Side-chain changes in a minibinder against Sphingomonas acylphosphatase

Target acylphosphatase: MRAAHATVTGMIGRHLRITGRVQGVGYRHWFLGRAEASGLTGWVRNRADGSVEAVVQGSEETVARIVSEAGSGPPAAQVDQVETTEHVIDPMLMRFEQWPTC

Starting 81-residue minibinder: SSRLEQYSPRLQRIIANHLQRREELQRQIREAKRNGNDKARIRELKRQIRELERETKRKLRRYFRRVARDLRNGHPGALLQ

Structure prediction before any mutation:
Amino acid sequence: MRAAHATVTGMIGRHLRITGRVQGVGYRHWFLGRAEASGLTGWVRNRADGSVEAVVQGSEETVARIVSEAGSGPPAAQVDQVETTEHVIDPMLMRFEQWPTC
Amino acid sequence: SSRLEQYSPRLQRIIANHLQRREELQRQIREAKRNGNDKARIRELKRQIRELERETKRKLRRYFRRVARDLRNGHPGALLQ
């Protein structure tokens, strides 16, 4: 049963590119709070092109949940798209952080 | 790799042990918040998470030093420094 093997089959890494009205609306703070509450590791940051970028690492179920929630965001956000791709797991990411804009 | 199972069994064990222990501590923090918001207990649990992070970082650094050594031994080009 794959659920019983969560530590082996459950940890994945995903990169998110989030577009829309997502900067200046509390999106990163909201995302950080959701990620911390879910036990995810990784980071979130603004990009100069107006998008929000994130890397999340955690169980398949928890990553799927935050990806789904990312499409809504906080009340002031208007999310147009959440693009996800596979991302290599970085074992040195021990917590979830907000990173500087780049 | 994007999936933990694609890493070596040793790396998988280090990461899996870390995540399991961290989730248990975070569960206890959530309980302490529900049960009267015991700030002293929450602070102690957060300290334990930081200690766990340091412990896991030491294990990871040791693991990667071993990997680097194995690459030098299996790769003649690594000796051309």

At the starting site, the binder's N-terminal loop lay against target M11–R14 and E86–I89. Its two helices met the target loop carrying P91, M92, M94 and R95, with helix 1 also reaching target G39. All structures and binding outcomes below came from computational prediction, not measurement. Each design was compared with the baseline, the best design up to that point. Residues belong to the binder unless labelled as the target's.

1. L11F+E53S+R61K changed both helices. L11 had packed against target P91, E53 had touched target M94 and formed a salt bridge with target R95, and R61 had grazed target M92. Predicted affinity decreased, and no reliable pose emerged. Crowding at the proline or loss of the charge pair could have contributed, but the changes could not be separated.

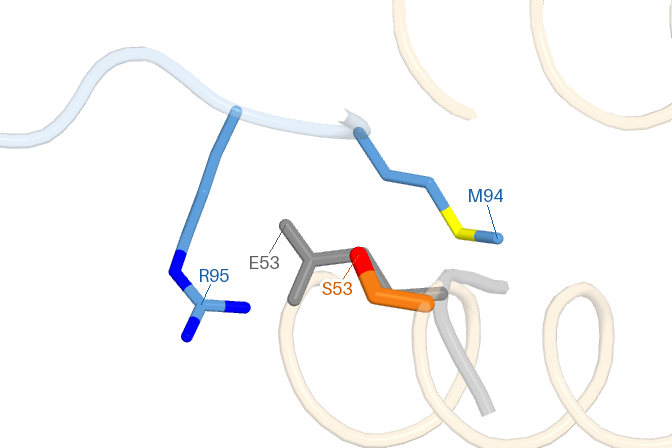
E53S beside target M94 and R95, with the old side chain gray, the new one orange and target residues blue. Each close-up shows one of several predicted models, with close polar atoms joined by dashes; a bond that most other predictions lack is treated as absent in the text.

2. In R3A+E5I+L19F, R3 had touched target I12 and paired with target E60, close to the like charge of target R14. E5 had brushed target V8 and T9, and L19 target M11. Predicted affinity was essentially unchanged. In a shifted pose, I5 packed against target V88 and F19 against target M11, while A3 had no steady contact and S1 and S2 lost their hydrogen bonds. New nonpolar packing may have offset the polar losses.

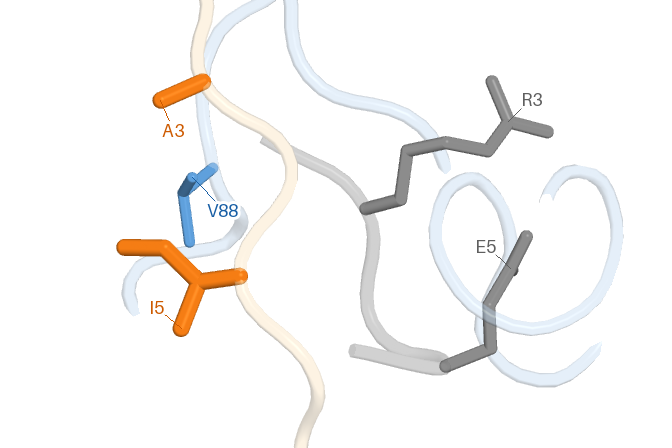
R3A and E5I with target V88, the old binder superposed on the new pose.

3. Y7I replaced a loop tyrosine that packed against target I89 and hydrogen-bonded to its backbone. The change decreased predicted affinity and left the pose uncertain. Isoleucine is hydrophobic but lacks the ring and hydroxyl, so either may have helped anchor the loop.

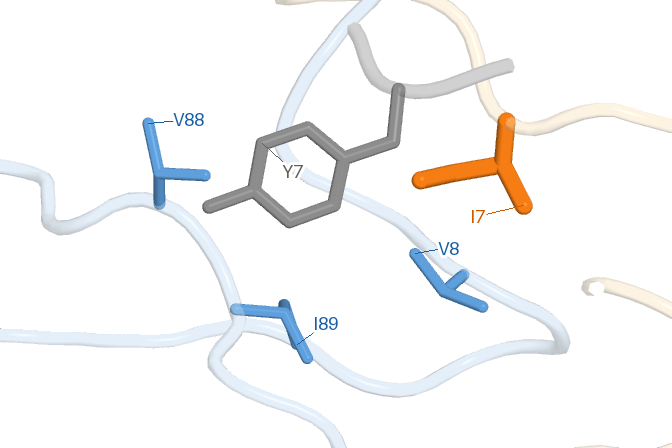
Y7I near target V8, V88 and I89.

4. L11E put a carboxylate where leucine in helix 1 had rested on target P91. Predicted affinity fell, with no dependable binding pose. A proline ring offers nothing to compensate a buried charge, which suggested a need for nonpolar packing here.

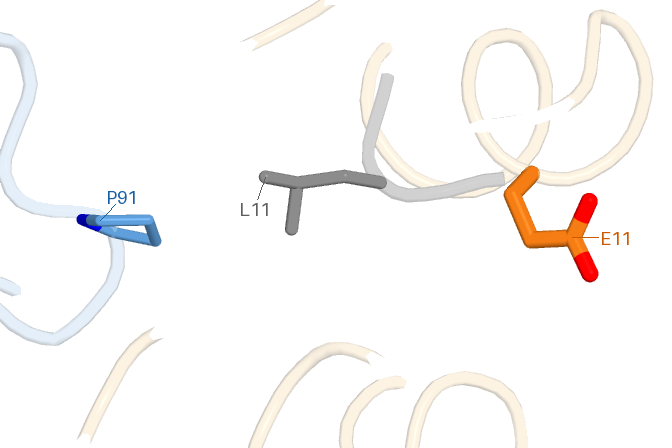
L11E and target P91, the variant superposed on the earlier pose.

5. S1D+L4V+Q12A altered residues that had formed backbone hydrogen bonds with target I89 (S1) and target M11 (L4). L4 had also packed on that methionine, while Q12 had only skimmed target V8. Predicted affinity was lower, and the binder could not be placed reliably. Valine's shorter reach was one possible cause among the three changes.

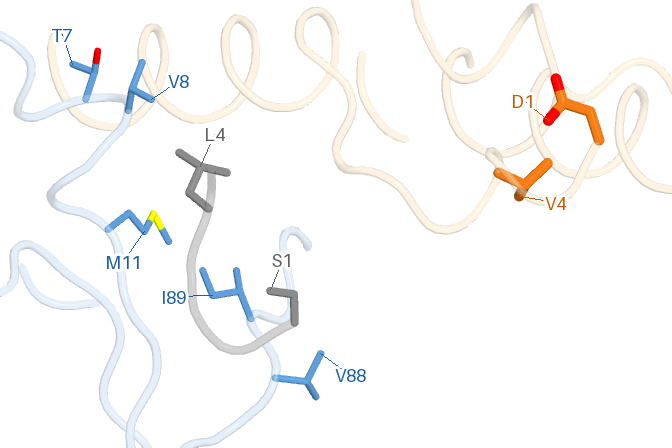
L4V and S1D on the earlier pose, with target T7, V8, M11, V88 and I89.

6. R3L+Y7L+T56I replaced the partners of target I12 and E60 (R3), target I89 (Y7) and target M94 (T56, in helix 2). A decrease in predicted affinity followed, without a well-defined pose. As in design 3, an aliphatic residue had replaced Y7, which might alone have explained the result.

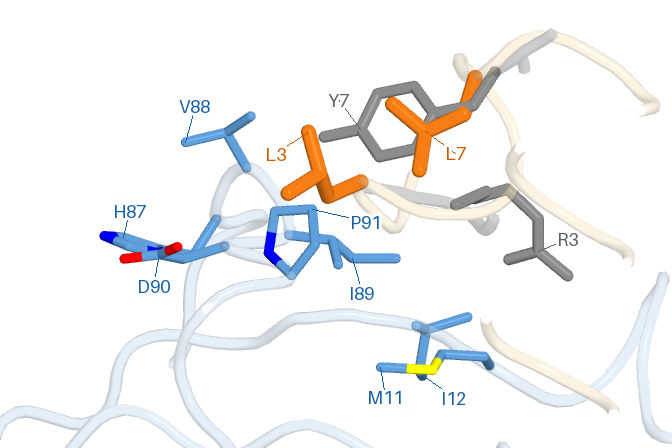
R3L and Y7L on the earlier pose, with target M11, I12 and H87–P91.

7. R3Q+L4A+E53M neutralized the side chains paired with target E60 and R95 and shortened the leucine lying on target M11. Predicted affinity decreased, and the pose was unresolved. Since design 2 had tolerated losing R3, the changes at positions 4 and 53 were likelier causes.

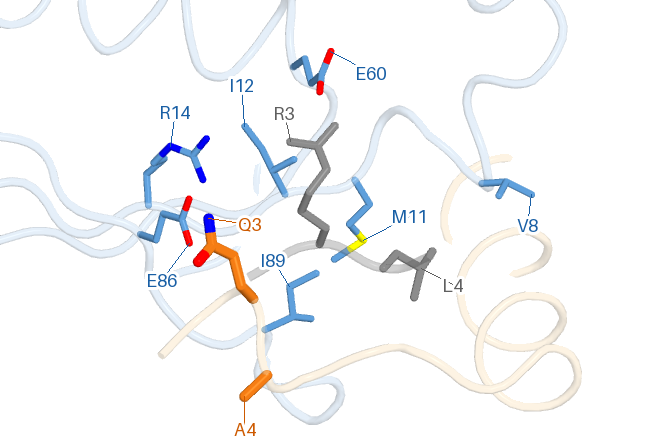
R3Q and L4A on the earlier pose, with target V8, M11, I12, R14, E60, E86 and I89.

8. R3A+L11P+Q12R changed the residues at target I12 and E60 (R3), at target P91 (L11) and at the edge of target V8 (Q12). Predicted affinity dropped, and no trustworthy complex was obtained. R3A had been tolerated in design 2, whereas proline could both distort helix 1 and remove the leucine's packing.

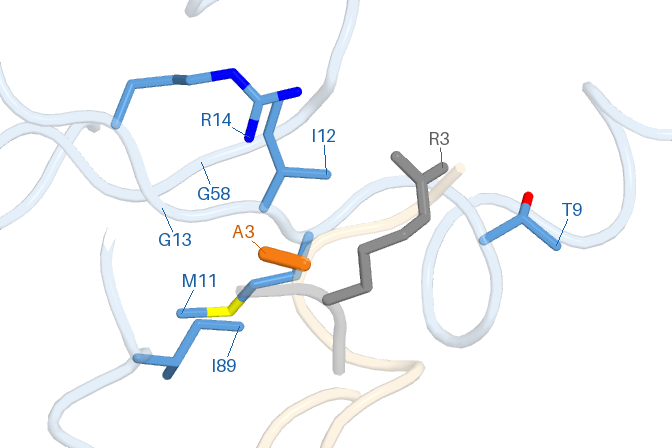
R3A on the earlier pose, with target T9, M11–R14, G58 and I89.

9. S2Q+L11W+E53R included a serine that had hydrogen-bonded to target E86 and the backbone of target G13. L11 had covered target P91, and E53 had paired with target R95. The combination decreased predicted affinity and gave no settled pose. Tryptophan may have been too bulky, in keeping with design 1, although the other changes confounded this reading.

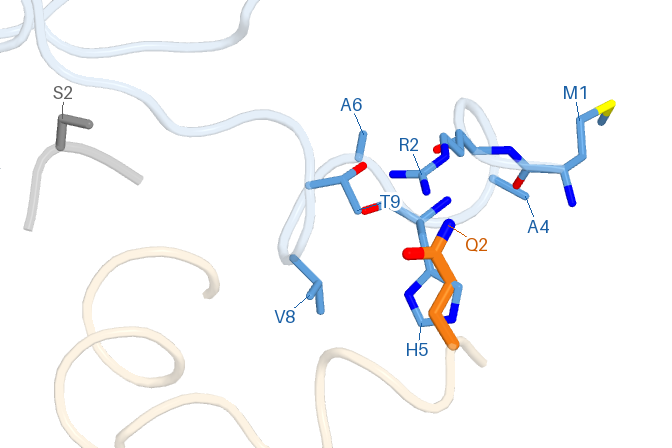
S2Q on the earlier pose, with target M1, R2, A4–A6, V8 and T9.

10. R22Y replaced a helix 1 arginine that hydrogen-bonded to the backbone of target G39. Predicted affinity increased greatly, and this design became the baseline. Y22 packed against target G39, T41 and R95 and hydrogen-bonded to the backbone of target F96. H18 and R30 gained hydrogen bonds to the backbones of target M94 and A37, respectively, while L60 lost contact with target M92. The ring probably filled the space beside the glycine better than a flexible arginine, and removing a positive charge near target R95 may also have helped.

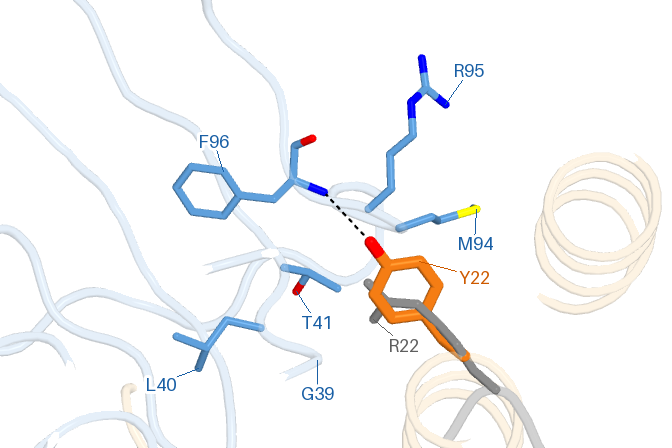
R22Y among target G39–T41 and M94–F96.

11. E5V+R50K+E53R was made on the R22Y baseline. E5 had grazed target T9–M11 and R50 target R95, while E53 had packed on target M94 and R95 and formed a salt bridge with the latter. Predicted affinity held roughly level. V5 and K50 made no steady contacts, and R53 kept the packing despite facing a like charge. The pose shifted, bringing Y7, I15 and L19 against target V88, V8 and I89, respectively, which may have compensated. The salt bridge appeared dispensable in this setting.

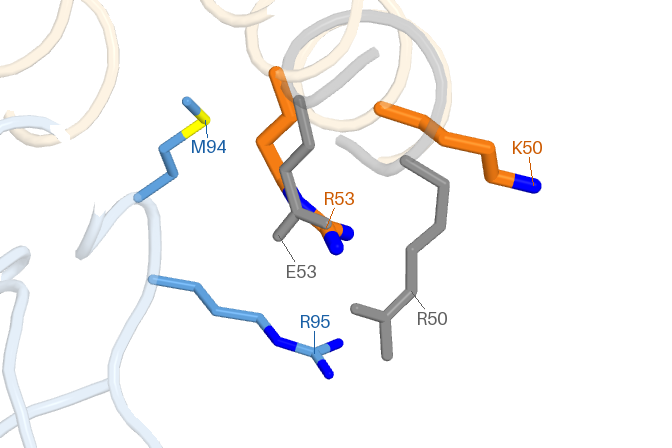
E53R and R50K with target M94 and R95.

12. S2Y enlarged the loop serine bonded to target G13 and E86. Predicted affinity declined. Y2 found no steady partner and S1 lost its backbone bond to target I89, although Q20 gained contact with target M11. The ring may not have fitted the serine's position, but the lost bonds were an incomplete explanation, since designs 2 and 11 had shed them without penalty.

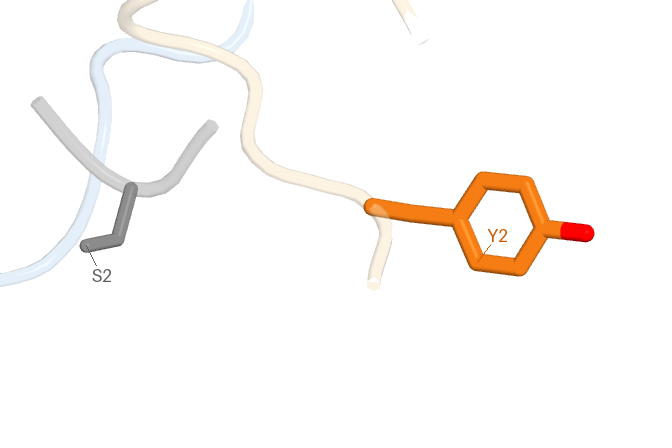
S2Y with the old binder superposed on the new pose and no target residue near enough to draw.

13. A16F+L19P+E53D altered A16 on target V8, L19 on target V8 and M11, and E53 on target M94 and R95. Predicted affinity decreased sharply, and no credible pose remained. A mid-helix proline probably disrupted helix 1, though phenylalanine could also have crowded target V8 and aspartate shortened the reach toward target R95.

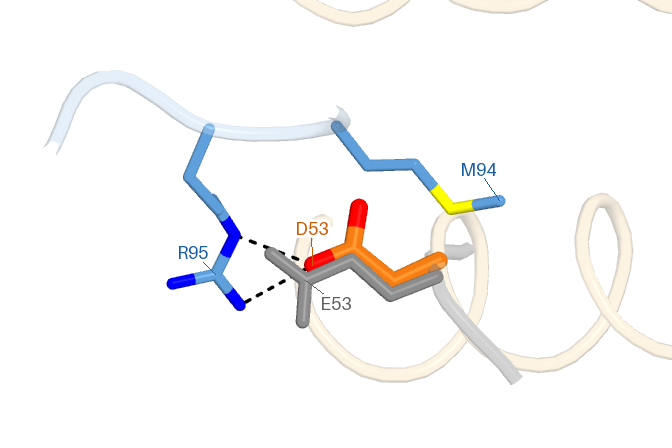
E53D beside target M94 and R95.

14. S2T+L4Y+L19Y changed the contacts with target G13 and E86 (S2), target M11 (L4), and target V8 and M11 (L19). There was little difference in predicted affinity. The pose shifted, with T2 brushing target T9 and Y4 packing and hydrogen-bonding there. Y19 packed on target M11 and G58 and bonded to the backbone of target S59, while R3 lost its partners. Gains and losses apparently balanced, and position 19 again accommodated a ring.

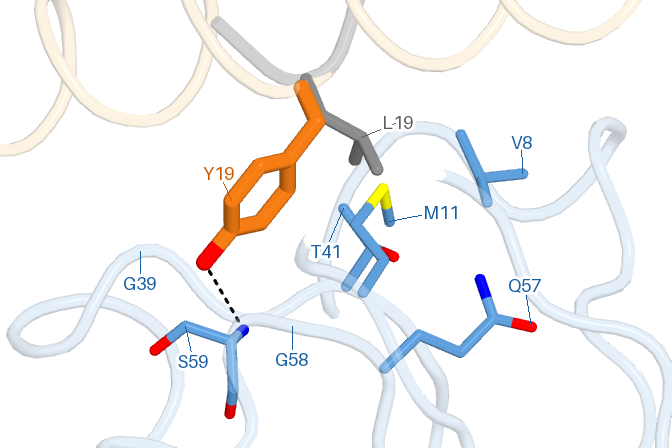
L19Y with target V8, M11, G39, T41 and Q57–S59.

15. Q20F replaced a helix 1 glutamine that packed against and hydrogen-bonded to target T7. Predicted affinity stayed about the same, so R22Y remained the baseline. F20 made no steady target contact, suggesting that the glutamine's bond had contributed little.

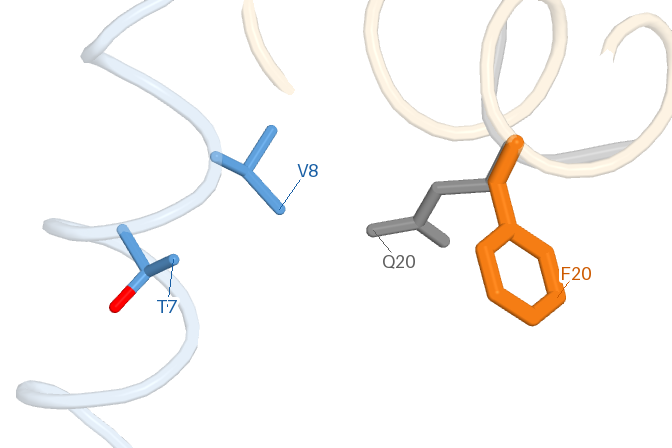
Q20F near target T7 and V8.

16. In E5D+Q20F+Q26H, E5 had lightly touched target T9–M11, Q20 had bonded to target T7, and Q26 had packed on target E36. Predicted affinity showed a large increase, and the changes were kept. In a shifted pose, F20 packed on target M11, while H26 lay on target G39 and hydrogen-bonded to the backbone of target E36. D5 had no steady contact. S1 and S2 lost their hydrogen bonds, but L4 gained packing on target I89 and Y7 on target V88 and P91. Q20F alone had been neutral, so the gain seemed to need at least one other change. H26 may have seated the helix so that F20 could reach the methionine, but its effect was not isolated.

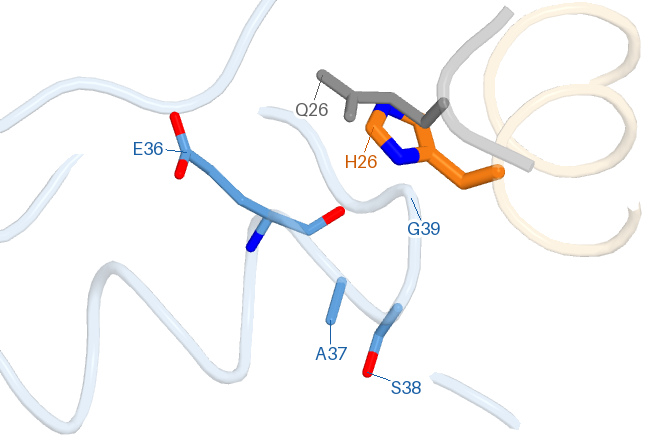
Q26H beside target E36–G39.

The best design overall was design 16, carrying E5D+Q20F+R22Y+Q26H. It had a confidently modelled interface and much higher predicted affinity than the start.

Final minibinder: SSRLDQYSPRLQRIIANHLFRYEELHRQIREAKRNGNDKARIRELKRQIRELERETKRKLRRYFRRVARDLRNGHPGALLQ

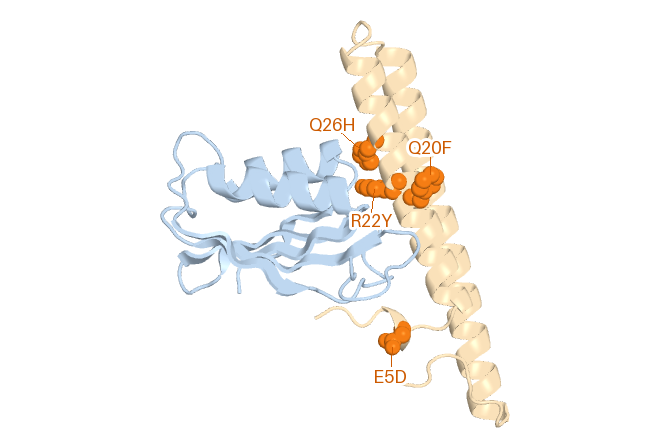
The final complex, with the target pale blue, the binder pale orange and side chains that differ from the start as orange spheres.

The predictions favored an interface carried mainly by helix 1, combining nonpolar packing with hydrogen bonds to the target backbone. The clearest individual gain was tyrosine at position 22, against target G39, T41 and R95. Single changes also supported tyrosine at 7, on target V88, I89 and P91, and leucine at 11, which shared target P91 with I15.

The best model further favored a small residue at 16 on target V8 and hydrophobic residues at 4 on target I89 and at 19 and 20 on target M11, with F20 and H26 supported only in combination. Polar H18, H26 and R30 bonded to the backbones of target M94, E36 and A37, respectively, and E23 to target S59 and T62. Helix 2 added T56 and K57 on target M94 and E53 at target R95, although that salt bridge and the N-terminal serines' hydrogen bonds appeared replaceable.

The predictions argued against aliphatic residues at 7, a negative charge at 11 and tyrosine at 2. On weaker evidence from combined changes, they also disfavored aromatics at 11, shorter side chains at 4 and proline within helix 1.